# Reading a minibinder interface, mutant by mutant

The target is a bacterial cupin type-2 domain-containing protein.

Target sequence: MKHIDLQEKITFHKDHFIPNILYASPKVKMPLICMEPGQVIPPHGGNSAGIFYVKEGKGIFTLDDEKITMEKGMVIVAPEGSSRGMKCLERMVVLAVSAGG

Starting minibinder: DEELVYPNYLVAVFKVGEILRVYVRDKENNHYYFKINLKTGKIKFSSKIKGKPTPLKEMTLEEIKEFLKKYGVEDIVDIVKELIKLYSQ

Structure prediction before any mutation:
């Protein structure tokens, strides 16, 4: 598979977020994270660097002890070893890429 | 948080405290979610099969296996058992 239509992969659940895994290899993972308002990914550690592109919606990204407002069009870079979490404020779609590890 | 590849499934796993979360996607883009309390052994399960969600609710692995048999994906329970063992260290 060489290309993906993100719109076809957007899907939500009312009780929890969905990390729709679009690509996975030993070195690279790419989930499409779909969240409804109020859903939370608790802050957790990550060995890989993470790149988070906010395709749609609004939320709060927690990077270590910093809170960053997530808005459409933003890219957030989480360095290797950082703790990262997010809370959805408005129905949100985030394309994430992690590399390394 | 780990993304794992099995022959028939893509699996994302992450652990926060005593809670192990396992997300599974099959080849038909159906979704299965396990929220596992490693301290108590309690499991909450939900699915979204052909766009139809079930609510996240407490179920035993035996009940989940029986439900998944209807869709031919009961081997997901074997994967989850392996992950529980791996992450309970």
């Amino acid at each position: 598979m060489k290309h993906i239509d993100l719109q076809e992969k957007i899907t939500f659940h009312k009780d929890h977020f969905i990390p729709n895994i679009l690509y996975a290899s030993p070195k690279v993972k790419m989930p499409l994270i779909c969240m409804e308002p109020g859903q939370v990914i608790p802050p957790h550690g990550g060995n890989s660097a993470g790149i988070f592109y906010v395709k749609e919606g609004k939320g709060i990204f927690t990077l270590d002890d910093e809170k960053i407002t997530m808005e459409k069009g933003m890219v957030i870079v989480a360095p290797e070893g950082s703790s990262r979490g997010m809370k959805c404020l408005e129905r949100m779609v985030v394309l994430a890429v992690s590399a390394g590890g | 948080d780990e993304e794992l590849v099995y022959p028939n499934y893509l699996v994302a796993v992450f652990k926060v405290g005593e809670i192990l979360r396992v997300y599974v996607r099959d080849k038909e883009n159906n979704h299965y979610y396990f929220k596992i309390n490693l301290k108590t052994g309690k499991i909450k399960f939900s699915s979204k099969i052909k766009g139809k969600p079930t609510p996240l609710k407490e179920m035993t692995l035996e009940e989940i296996k029986e439900f998944l048999k209807k869709y031919g994906v009961e081997d997901i329970v074997d994967i989850v058992k392996e992950l529980i063992k791996l992450y309970s260290q």

All structures and binding changes here are computational predictions, not measurements.

## 1. Asn29→Tyr and Ser46→Asn

Do Asn29→Tyr and Ser46→Asn push the binder's affinity up or down?

Result: Far down, by prediction. The starting design remains the incumbent, the best so far and the base for the next mutant.

Originally, binder Ser46 rests against target His13 and hydrogen-bonds to His16, while binder Asn29 only grazes target Asn20. The mutant cannot be placed reliably on the target. Crowding at the histidines is plausible, but either substitution could be responsible.

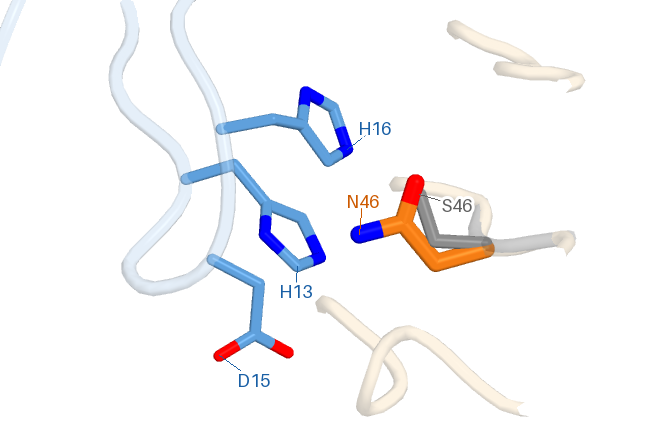
Ser46→Asn overlaid on the earlier pose, with the old side chain gray, the new one orange and target His13, Asp15 and His16 blue. Each close-up shows one of several predicted models, with close polar atoms joined by dashes; a bond that most other predictions lack is treated as absent in the text.

## 2. Leu10→Ala

Is the effect of Leu10→Ala on affinity positive, negative or null?

Result: Positive in the model, and this mutant becomes the incumbent.

Leu10, on the binder's second strand, packs against target Ile21, which alanine only brushes. Packing against target Ala24, His44 and His16 also thins elsewhere, so the contacts do not explain the gain.

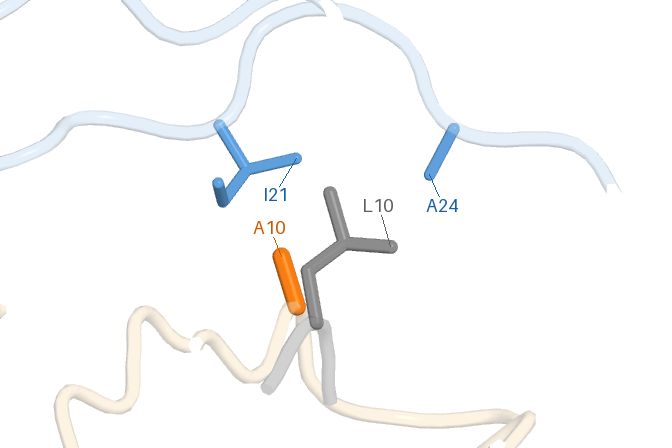
Leu10→Ala beside target Ile21 and Ala24.

## 3. Lys48→Trp

How does Lys48→Trp alter the interaction between binder and target?

Result: The predicted interaction is greatly diminished, so Lys48 stays.

From the binder's fifth strand, lysine hydrogen-bonds to target Thr11 and the backbone of Phe12. With tryptophan, no dependable binding pose emerges. A rigid, bulky ring probably cannot stand in for an amino group on a flexible arm.

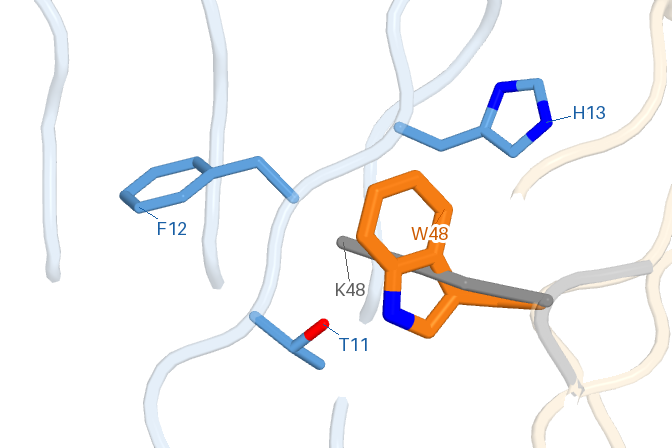
Lys48→Trp overlaid on the earlier pose, with target Thr11, Phe12 and His13.

## 4. Asn29→Asp

Which way does Asn29→Asp move affinity?

Result: Neither direction, it seems. Predicted binding is about the same, and the incumbent stands.

Asn29, on the binder's fourth strand, skims target Glu8 and Asn20. Aspartate forms a salt bridge with target Lys9, but the cost of drawing both charges out of water may cancel the benefit.

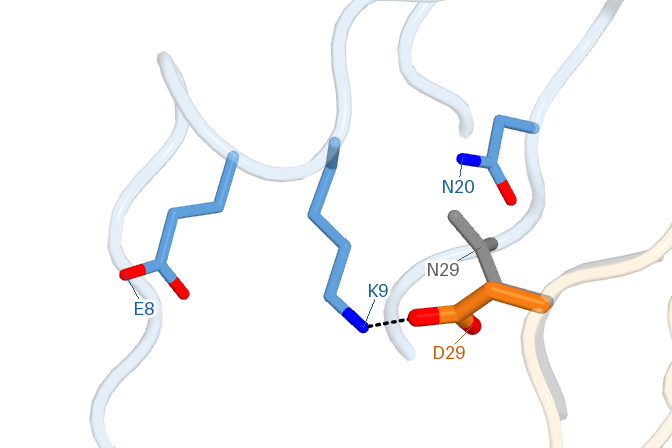
Asn29→Asp near target Glu8, Lys9 and Asn20.

## 5. Tyr23→Phe and Arg25→Gln

Do Tyr23→Phe and Arg25→Gln have a positive, negative or null effect?

Result: Positive for computed affinity, and both are carried forward.

Both sit on the binder's third strand. Phenylalanine sheds tyrosine's hydroxyl but still lies against target Phe17 and Pro19. Glutamine keeps arginine's hydrogen bonds to target Asn20 and the Ile21 backbone, and adds packing against Ile21. A less polar ring and a shorter, neutral neighbour may suit this largely nonpolar stretch, though their contributions cannot be separated.

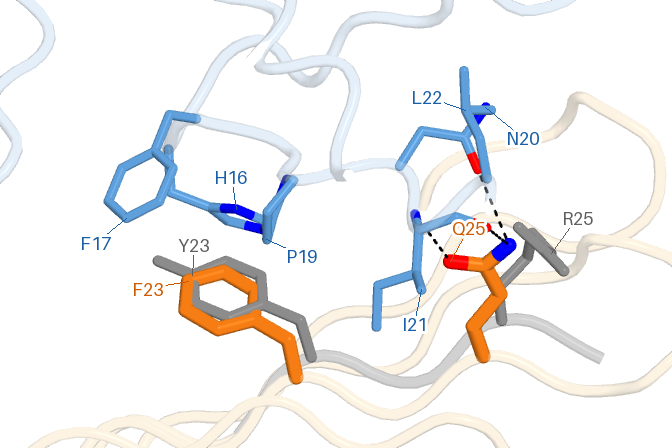
Tyr23→Phe and Arg25→Gln facing target Phe17, Pro19, Asn20 and Ile21.

## 6. Asp1→His and Glu3→Asp

What do Asp1→His and Glu3→Asp do to the interaction?

Result: They leave the modelled interaction essentially unaltered, and neither is kept.

These positions lie at the binder's N-terminus and on its first strand. Neither holds a consistent contact with the target before or after, which fits the lack of change.

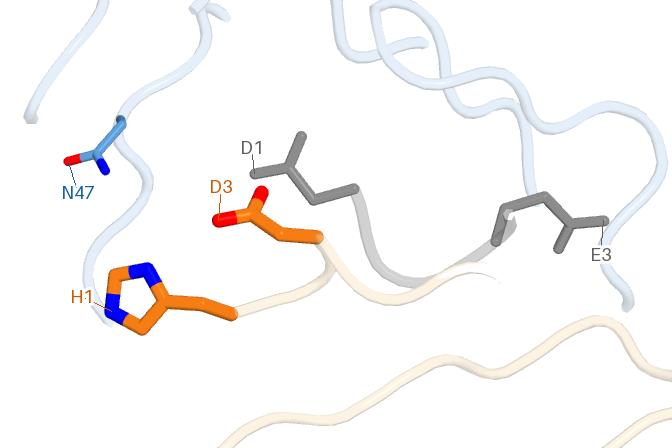
Asp1→His and Glu3→Asp with target Asn47, the old binder overlaid on the new pose.

## 7. Phe23→Tyr and Lys48→Ala

Would you expect Phe23→Tyr and Lys48→Ala to send affinity up or down?

Result: Sharply down in the prediction, so the incumbent stays.

In the incumbent, Phe23 meets target Phe17 and Pro19, and Lys48 bonds to target Thr11 and Phe12. The mutant has no trustworthy placement. Earlier designs dock with Tyr23, so suspicion falls mainly on the missing lysine, although this pair does not isolate it.

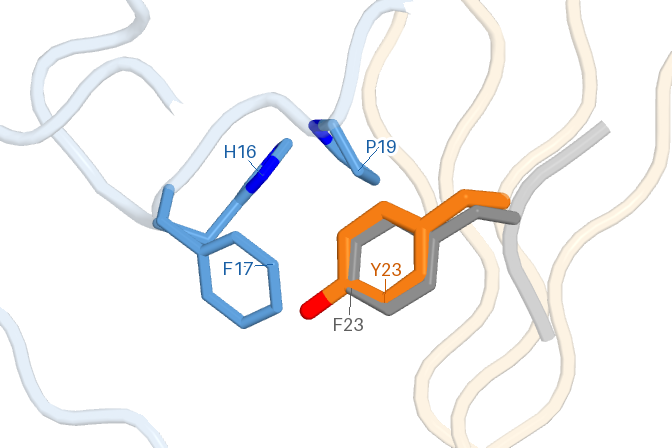
Phe23→Tyr with target His16, Phe17 and Pro19.

## 8. Asn29→Lys and Leu56→Met

Is the combined effect of Asn29→Lys and Leu56→Met positive, negative or null?

Result: Negative for predicted affinity, and both are dropped.

In a binder loop, Met56 reproduces leucine's backbone hydrogen bond to target Asp15 and its packing against Asp15 and His16. Binder Lys29 loses asparagine's faint touch on target Asn20. Repulsion from target Lys9, which aspartate reaches from the same position, is one possible cause.

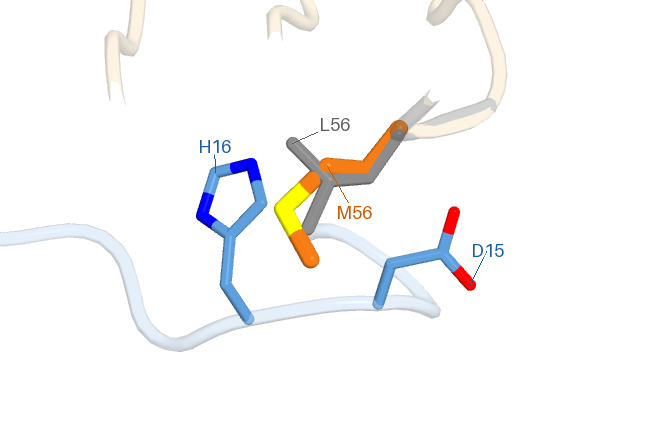
Leu56→Met beside target Asp15 and His16.

## 9. Phe23→Asp and Gln25→Trp

How do Phe23→Asp and Gln25→Trp change the interaction?

Result: It is predicted to be much weaker, and the incumbent holds.

No reliable complex emerges. Aspartate would put a charge where the binder's ring meets nonpolar target Phe17 and Pro19, while tryptophan removes the amide that bonds to target Asn20 and Ile21. Either could be damaging.

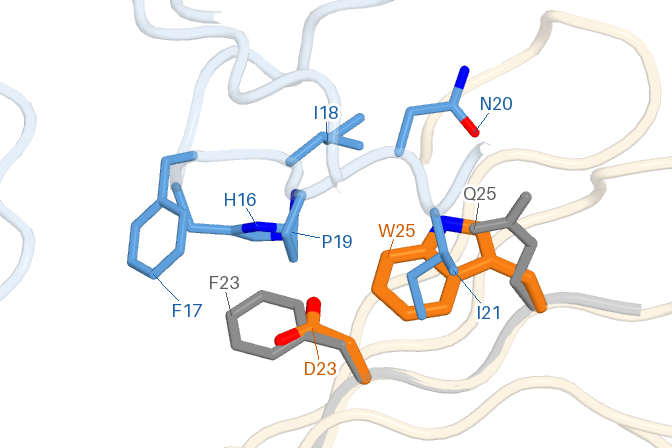
Phe23→Asp and Gln25→Trp overlaid on the earlier pose, along target His16 through Ile21.

## 10. Gln25→Trp

Does Gln25→Trp alone push affinity up or down?

Result: Steeply down, as computed, so Gln25 stays.

Tryptophan lies across target Pro19, Asn20 and Ile21, but glutamine's hydrogen bonds to Asn20 and the Ile21 backbone disappear. Arginine also makes those bonds, suggesting that this site needs a polar partner that bulk cannot replace.

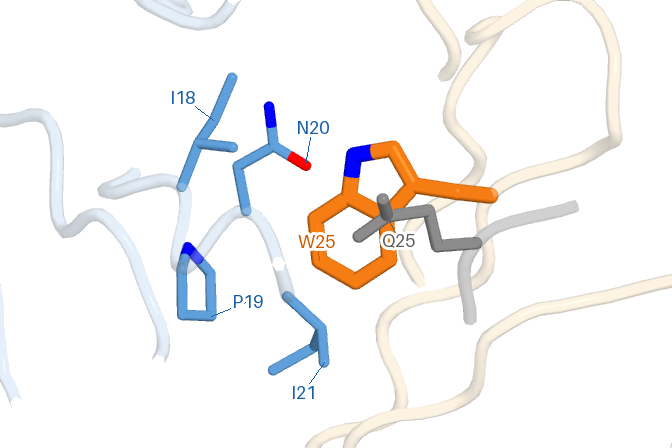
Gln25→Trp against target Ile18, Pro19, Asn20 and Ile21.

## 11. Phe23→Leu

Is Phe23→Leu positive, negative or null for affinity?

Result: Strongly negative in the model, and Phe23 is retained.

Leucine still contacts target Phe17 and Pro19, and binder His31 even gains a hydrogen bond to target Asn20, so the contacts alone do not explain the drop. A flat aromatic face may fit those two rings better than a branched chain, consistent with tyrosine also being tolerated.

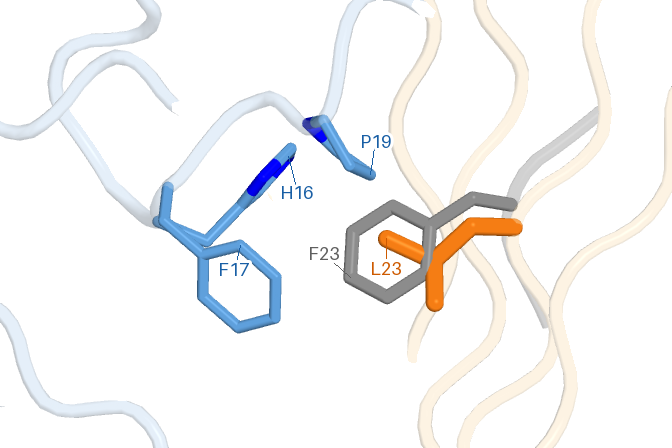
Phe23→Leu beside target His16, Phe17 and Pro19.

## 12. Asp1→Met and Glu3→Ile

What happens to the interaction with Asp1→Met and Glu3→Ile?

Result: The predicted interaction is enhanced, making this mutant the incumbent.

Neither acidic residue engages the target steadily. Binder Met1 now settles against target Phe17 and His44, with its backbone hydrogen-bonded to His44. Binder Ile3 meets target Ile21, Lys29 and Pro31. Burying more nonpolar surface probably helps, though the credit belongs to the pair.

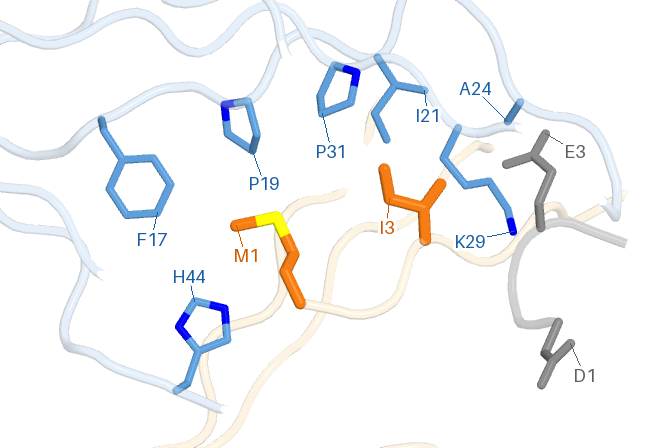
Asp1→Met and Glu3→Ile with target Phe17, Ile21, Lys29, Pro31 and His44, the old binder overlaid on the new pose.

## 13. Pro55→Asn

Does Pro55→Asn raise or lower affinity?

Result: Neither appreciably, according to the prediction, so Pro55 stays.

This binder loop proline lightly touches target His13 and Asp15. Asparagine hydrogen-bonds to target Lys14 instead, perhaps merely replacing bonds that both would make with water.

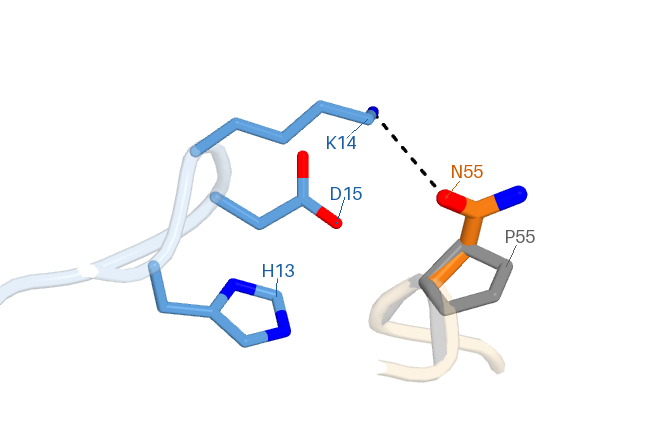
Pro55→Asn near target His13, Lys14 and Asp15.

## 14. Glu2→His and Ile3→Asn

Are Glu2→His and Ile3→Asn together positive, negative or null?

Result: Negative for modelled affinity, and neither is kept.

Binder Glu2 hydrogen-bonds to target Asn47, whereas histidine just grazes target Lys29. Binder Asn3 trades isoleucine's contacts for packing against target Pro26 and a hydrogen bond to its backbone. Binder Met1 also lets go of target His44, suggesting that the pair unsettles the whole N-terminus.

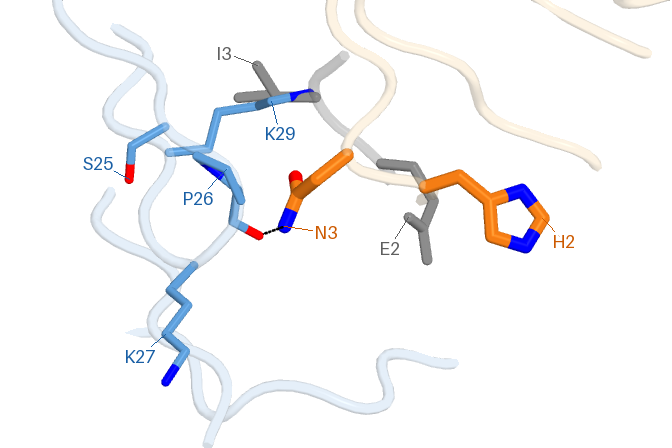
Glu2→His and Ile3→Asn with target Ser25, Pro26, Lys27 and Lys29, the old binder overlaid on the new pose.

## 15. Arg21→Lys and Leu56→Phe

How do Arg21→Lys and Leu56→Phe alter the interaction?

Result: It is greatly diminished in the prediction, and the incumbent stands.

On the binder's third strand, Lys21 gives up arginine's packing against target Pro42 and only brushes His16. Binder Phe56 spreads over target His13, Asp15 and His16 but loses the backbone hydrogen bond to Asp15 that leucine and methionine both make. Binder Phe23 also parts from target Phe17. Either substitution may be shifting the fit.

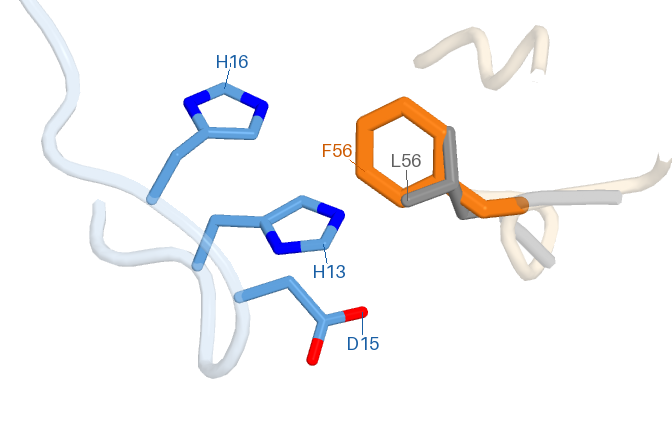
Leu56→Phe with target His13, Asp15 and His16, the old binder overlaid on the new pose.

## 16. Phe14→Thr and Ser47→Leu

Do Phe14→Thr and Ser47→Leu move affinity up or down?

Result: Down, by prediction, so both are discarded.

Phe14, on the binder's second strand, spans target Phe17, Pro42 and His44, while threonine reaches only His44. Binder position 47 skims target His13 with either side chain. Losing the ring is therefore the likelier cause, though it is not tested alone.

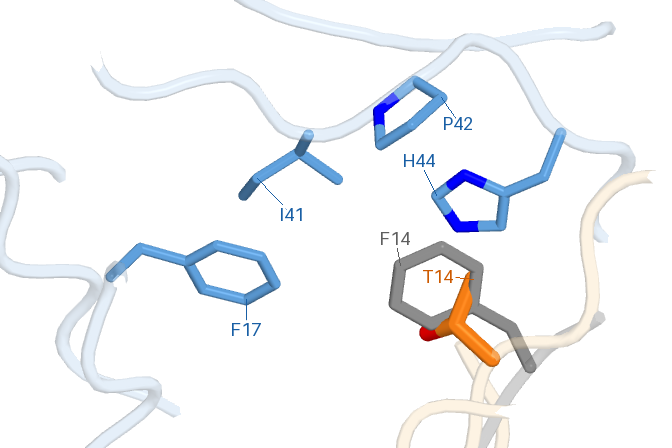
Phe14→Thr among target Phe17, Ile41, Pro42 and His44.

## What this target wants

The best design overall is mutant 12, which carries Asp1→Met, Glu3→Ile, Leu10→Ala, Tyr23→Phe and Arg25→Gln. It is predicted to bind far better than the start.

Final sequence: MEILVYPNYAVAVFKVGEILRVFVQDKENNHYYFKINLKTGKIKFSSKIKGKPTPLKEMTLEEIKEFLKKYGVEDIVDIVKELIKLYSQ

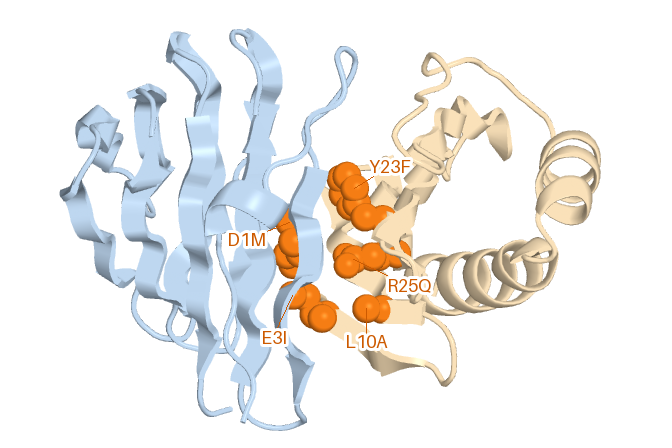
The final complex, with the target pale blue, the binder pale orange and side chains that differ from the start as orange spheres.

The predictions favor an aromatic ring at binder position 23, against target Phe17 and Pro19, and probably another at 14, reaching target Pro42 and His44. They also favor nonpolar residues at binder positions 1 and 3, tested as a pair, and alanine over leucine at 10.

Around this packing, the favored design keeps specific hydrogen bonds: binder Gln25 to target Asn20 and the Ile21 backbone, binder Lys48 to target Thr11 and the Phe12 backbone, and the binder Leu56 backbone to target Asp15. Binder Ser46 and Arg21 look worth keeping too, although each is only changed alongside another residue.

The predictions argue against tryptophan at binder positions 25 and 48, and against giving up the ring at 23. Extra polar contacts from positions 29 and 55 bring no clear predicted gain.